Designing an antibody Fv against a phospholipase D-like protein

The target is a phospholipase D-like domain-containing protein from Parachlamydia acanthamoebae, possibly a single domain of it.

Target (residues unprefixed): MIELIDDAKSSIKVAMNVWSYKDISRALVRAKQRGVDVQIITIQSNKLQEAIAILTSGGIPIKWSESHYKWMLVDDYTFVNGSPN

Starting Fv (heavy chain H: and light chain L:, each numbered sequentially): VH: DVQLQESGPSLVKPSQTLSLTCSVTGDSISVKAWSWIRKFPGNRLEYMGYVAGGDKTNYNPSLKSRISITRDTSKNQYYLDLNSVTTEDTATYYCANLGLQYWGQGTLVTVSA VL: DIVLTQSPATLSVTPGNSVSLSCRASQSVYNTLHWYQQKSHESPRLLIKAASYRDSGIPSRFSGSGSGTDFTLSINSVETEDFGMYFCQQLHDNLYTFGGGTKLEIK

All structures and binding outcomes here are computed, and none is measured.

The first mutant is H:G99S in CDR-H3, where the glycine grazes Ser57, Gly58 and Gly59. Relative to the starting design, it is predicted to disfavor complex formation. No reliable pose emerges; perhaps this glycine-rich turn of the target leaves little room for a side chain.

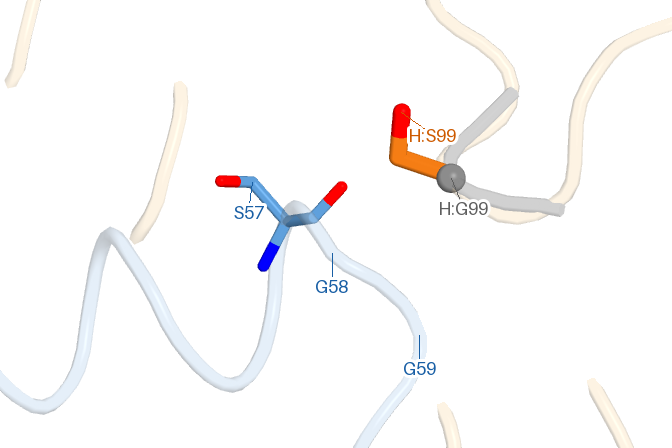
H:G99S overlaid on the incumbent's pose beside Ser57, Gly58 and Gly59, with the old side chain gray, the new orange and target residues blue. The close-ups each come from a single predicted structure, whose polar contacts are dashed; the text counts only contacts that most of the models share.

The next mutant combines H:A33S, H:L98I, L:Y53K and L:Y96R. H:Ala33 brushes Gln33, H:Leu98 rests on Gly59, L:Tyr53 lies against Gln49, Glu50 and Ala53, and L:Tyr96 skims Gly59. It is predicted to be much the weaker binder. Its placement is uncertain, and no single mutation can be blamed.

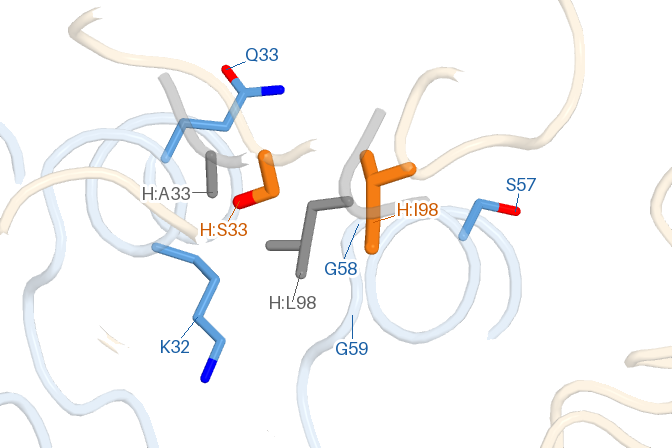
H:L98I and H:A33S with Lys32, Gln33 and Ser57 to Gly59.

H:G99P returns to the glycine beside Ser57 to Gly59. Were the binder to take it on, the expected result would be a large loss of binding. The model finds no dependable pose. Proline adds bulk and restricts the backbone, and either could upset a close approach.

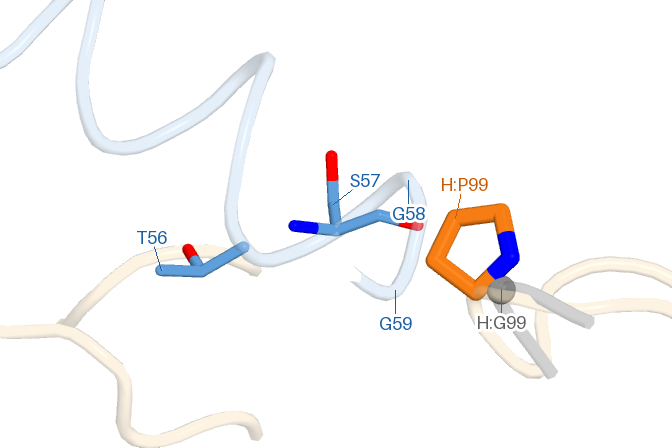
H:G99P overlaid on the incumbent's pose near Thr56 to Gly59.

H:G99L puts a larger, flexible side chain at the same lightly touching position. With it, predicted affinity falls steeply, and again no pose is trustworthy. Polar, cyclic and aliphatic replacements all fare worse than glycine, which suggests a shortage of space.

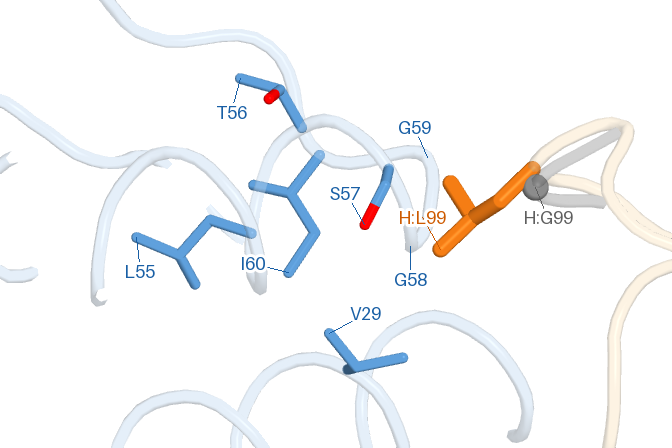
H:G99L overlaid on the incumbent's pose near Val29 and Leu55 to Ile60.

Another mutant carries H:Y50R, H:K56R, L:L91I and L:Y96K. H:Tyr50 grazes Lys32, H:Lys56 hydrogen-bonds to the Gly35 backbone, L:Leu91 covers Gly59, Ile60 and Pro61, and L:Tyr96 skims Gly59. Its modelled affinity sinks far below the incumbent's, with no settled pose. Added positive charge near Lys32 is one possible cause.

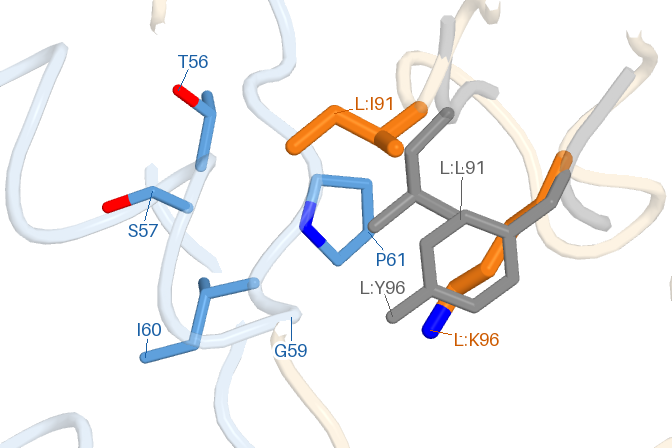
L:L91I and L:Y96K overlaid on the incumbent's pose near Thr56, Ser57 and Gly59 to Pro61.

H:Y50G and L:L91I together alter the tyrosine at the edge of Lys32 and the leucine over Gly59 to Pro61. Relative to the incumbent, the pair is predicted to favor complex formation, and both are carried forward. H:Gly50 makes no lasting contact, while L:Ile91 keeps Gly59 and Pro61. H:Leu98 now reaches Gln33, and H:Gln101 packs against Ser57 and hydrogen-bonds to its backbone. Removing the ring may let CDR-H3 settle closer, though the two mutations cannot be credited separately.

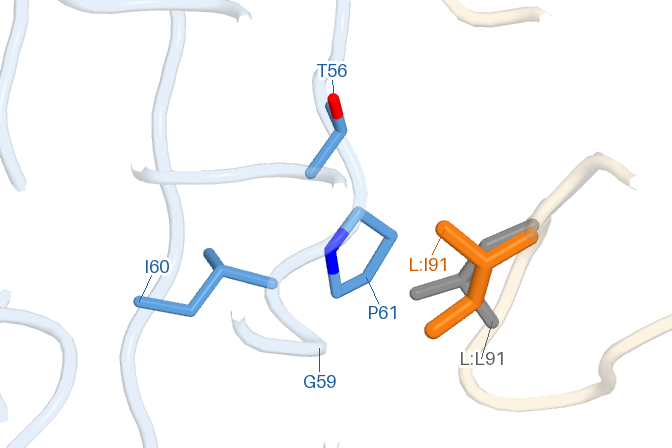
L:L91I with Thr56, Gly59, Ile60 and Pro61.

On this new incumbent come H:V31S, H:G53W, L:Y30M and L:N94D. H:Val31 brushes Gln33 and Arg34, H:Gly53 shares a backbone hydrogen bond with Gln33, L:Tyr30 leans on Gln44 and Trp64, and L:Asn94 bonds to Lys32 and touches Pro61. The mutant is computed to be by far the weaker binder and has no clear placement. Tryptophan may crowd the site where the two backbones meet, but it is only one suspect.

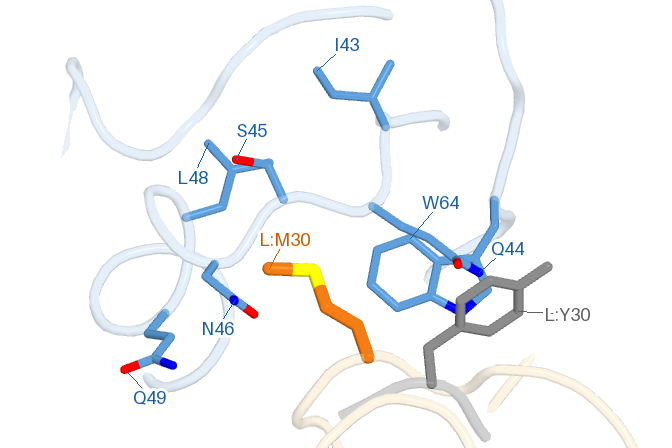
L:Y30M with Ile43 to Asn46, Leu48, Gln49 and Trp64.

The following mutant joins H:G53S, H:G54E, L:Y30S and L:Y53R. The glycines lie at Gln33 and, loosely, Arg34; L:Tyr30 meets Gln44 and Trp64; and L:Tyr53 bonds to Glu50 and covers Ala53. Adopting these mutations would bring a severe predicted loss of binding. No convincing pose results. Placing opposite charges near Arg34 and Glu50 apparently cannot offset the costs, which may include losing two aromatic rings.

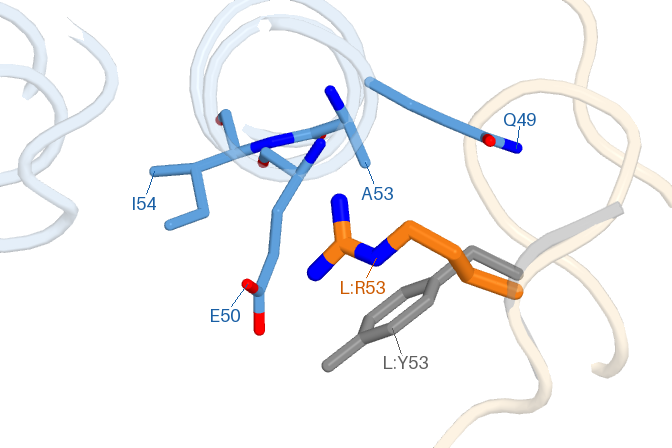
L:Y53R overlaid on the incumbent's pose near Gln49, Glu50, Ala53 and Ile54.

H:G53Q, H:G54S, H:G99I and H:Q101M replace the glycines facing Gln33, Arg34 and Ser57 to Gly59, along with the glutamine bonded to Ser57. With them, computed affinity drops sharply, and the pose is unresolved. Methionine cannot supply glutamine's side-chain hydrogen bond, and the earlier mutants of H:Gly99 suggest that isoleucine there could be harmful enough alone.

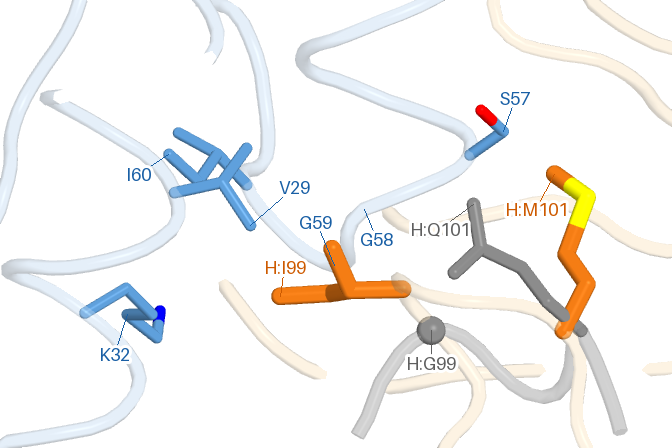
H:G99I and H:Q101M overlaid on the incumbent's pose near Val29, Lys32 and Ser57 to Ile60.

L:Y30F removes the hydroxyl from the CDR-L1 ring that rests on Gln44 and Trp64. Its predicted affinity rises above the incumbent's, and it is carried forward. L:Phe30 keeps both partners and adds Ser45, Gln49 and Ile52. Nearby, L:Ser28 bonds to Gln44 and L:Asn31 to the Gln49 backbone, although H:Lys56 loses its bond to Gly35 and H:Gln101 its packing on Ser57. Without a hydroxyl to accommodate, the ring probably sits deeper against the nonpolar Ile52 and Trp64.

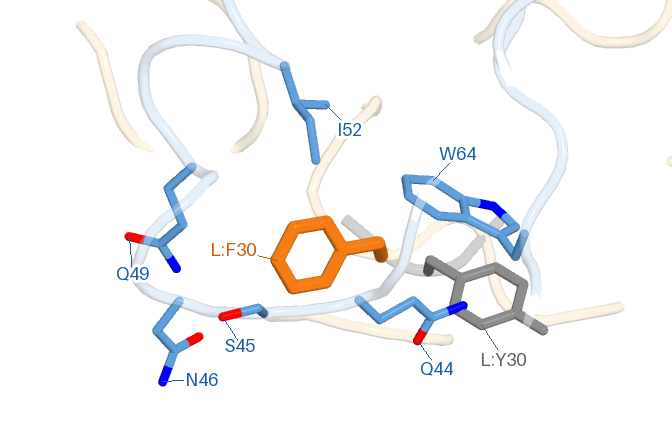
L:Y30F with Gln44, Ser45, Asn46, Gln49, Ile52 and Trp64.

L:A50S adds a hydroxyl to the CDR-L2 alanine that sits against Ala53. Relative to the incumbent, it is predicted to disfavor complex formation strongly. No firm pose shows why, but a snug contact between methyl groups would be a poor home for a polar group that must shed its water.

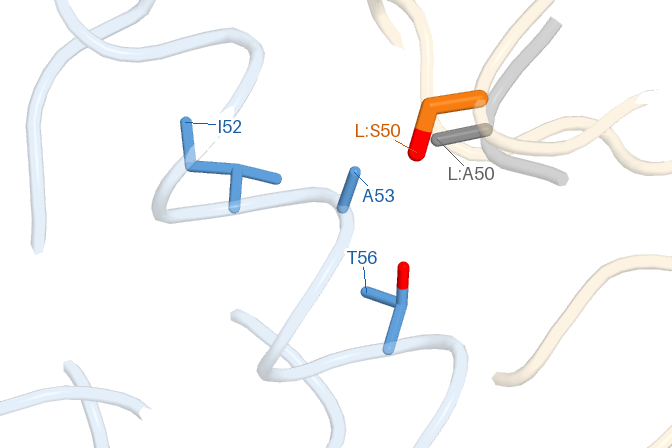
L:A50S with Ile52, Ala53 and Thr56.

H:G54N changes the CDR-H2 glycine that just reaches Arg34. Built from the incumbent, it is predicted to be neither appreciably stronger nor weaker, and is set aside. H:Asn54 bonds to the Arg34 backbone through both main chain and side chain and packs against Arg34 and Gly35, while H:Ala33 gains a bond to Gln33. However, H:Lys56 leaves Gly35 and H:Leu98 leaves Gly58, so gains and losses may cancel.

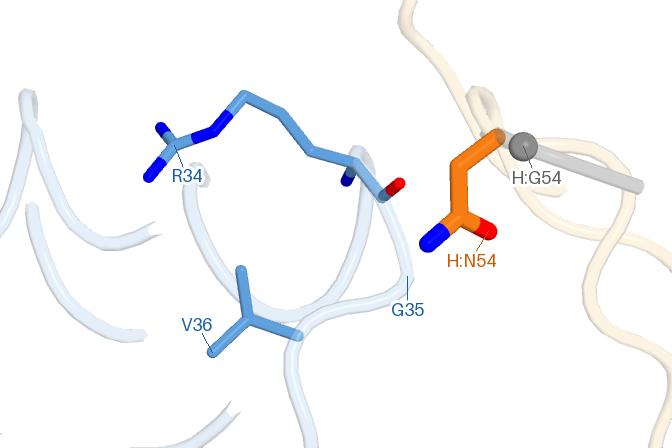
H:G54N with Arg34, Gly35 and Val36.

H:K56R replaces the lysine lying against Gly35. Were the binder to take it on, essentially no change in binding would be expected, so the incumbent stays. The arginine bonds to the Gly35 backbone and H:Ala33 to Gln33, but H:Gln101 loses its bond to Ser57. This looks like another even trade.

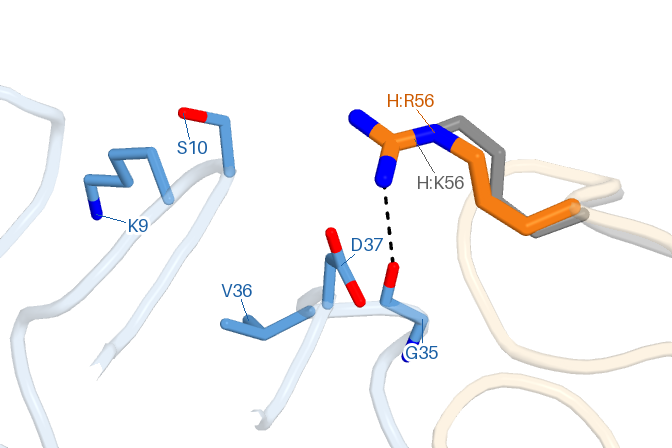
H:K56R with Lys9, Ser10, Gly35, Val36 and Asp37.

H:G54N next appears with L:N31L, L:Y53L and L:H92Q. In the incumbent, H:Gly54 grazes Arg34, L:Asn31 bonds to the Gln49 backbone, L:Tyr53 covers Glu50 and Ala53, and L:His92 brushes Pro61. With these mutations, predicted affinity rises, and all four are carried forward. H:Asn54 again grips the Arg34 backbone, L:Leu31 packs against Gln49 and Ile52, L:Leu53 meets Gln49 and Glu50, and L:Gln92 remains peripheral. L:Ala50 gains a backbone bond to Gln49, and CDR-H3 adds packing on Ser57 and Gly59, while L:Ser28 releases Gln44. Since H:G54N alone is neutral, the light-chain mutations probably contribute, perhaps because the leucines fit the nonpolar parts of this helix.

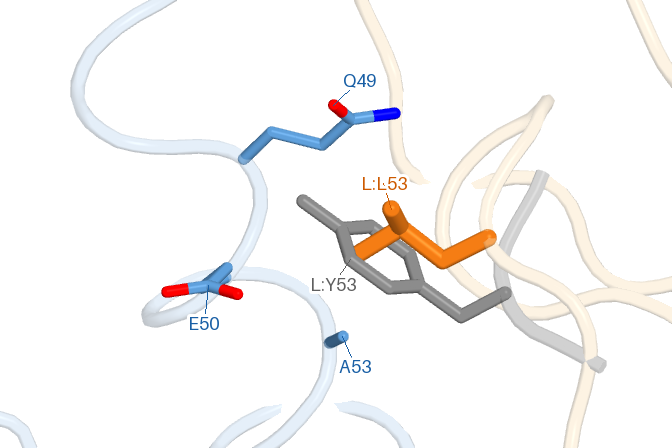
L:Y53L with Gln49, Glu50 and Ala53.

A further mutant combines H:N54R, H:L98I, L:F30Y and L:L53Y. H:Asn54 holds Arg34 and Gly35; H:Leu98 spans Lys32, Gln33, Gly58 and Gly59; L:Phe30 touches Gln44, Ser45, Ile52 and Trp64; and L:Leu53 meets Gln49 and Glu50. Its modelled affinity sinks far below the incumbent's. H:Arg54 trades Arg34 for the Lys9 backbone, H:Ile98 retains only Lys32, and L:Tyr30 gives up Ser45 and Ile52. L:Tyr53 bonds to Glu50, but that apparently cannot make up for the thinner packing at several sites.

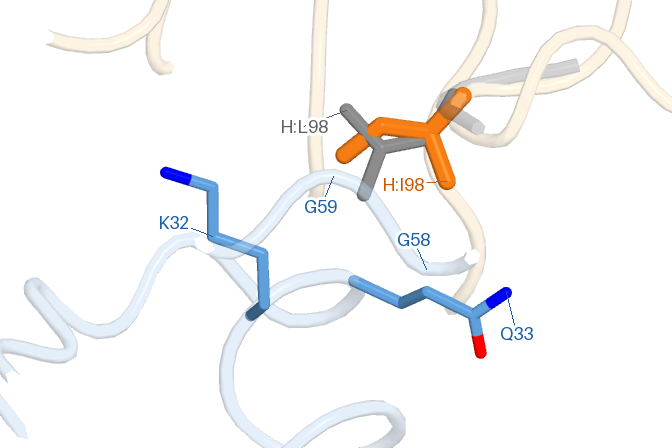
H:L98I with Lys32, Gln33, Gly58 and Gly59.

The best design overall therefore carries H:Y50G, H:G54N, L:Y30F, L:N31L, L:Y53L, L:L91I and L:H92Q. It is predicted to bind far better than the starting Fv, through a confidently modelled interface.

Its sequence is: VH: DVQLQESGPSLVKPSQTLSLTCSVTGDSISVKAWSWIRKFPGNRLEYMGGVAGNDKTNYNPSLKSRISITRDTSKNQYYLDLNSVTTEDTATYYCANLGLQYWGQGTLVTVSA VL: DIVLTQSPATLSVTPGNSVSLSCRASQSVFLTLHWYQQKSHESPRLLIKAASLRDSGIPSRFSGSGSGTDFTLSINSVETEDFGMYFCQQIQDNLYTFGGGTKLEIK

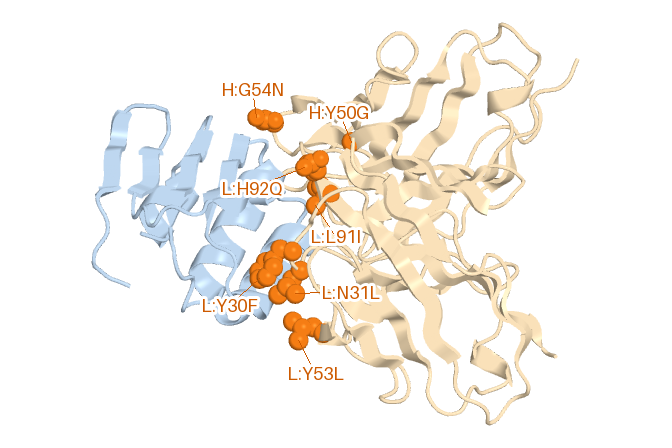
The final complex, with the target pale blue, the binder pale orange and side chains that differ from the start as orange spheres.

Against this target, the predictions favor nonpolar side chains along the helix bearing Gln49, Ile52 and Ala53. Phenylalanine suits L:30, reaching Ile52 and Trp64, and alanine suits L:50; an added hydroxyl is disfavored at either. Leucines at L:31 and L:53 and isoleucine at L:91, over Gly59 and Pro61, belong to improved combinations but are not tested alone.

The heavy chain is favored with glycine at H:99 and a leucine at H:98 bridging Lys32 and Gln33 to Gly58 and Gly59. Glycine at H:50 and H:53 also belongs to the favored design, though the evidence comes only from combined mutations. Polar anchors surround this packing: H:Gly53 and H:Asn54 on the backbone of Gln33 and Arg34, H:Gln101 on Ser57, L:His34 on Thr56, L:Ser52 on Gln49 and L:Asn94 on Lys32. The predictions discourage any of the tested side chains at H:99 and the introduction of several charges at once, and they give little reward for a new hydrogen bond that comes at the cost of contacts elsewhere.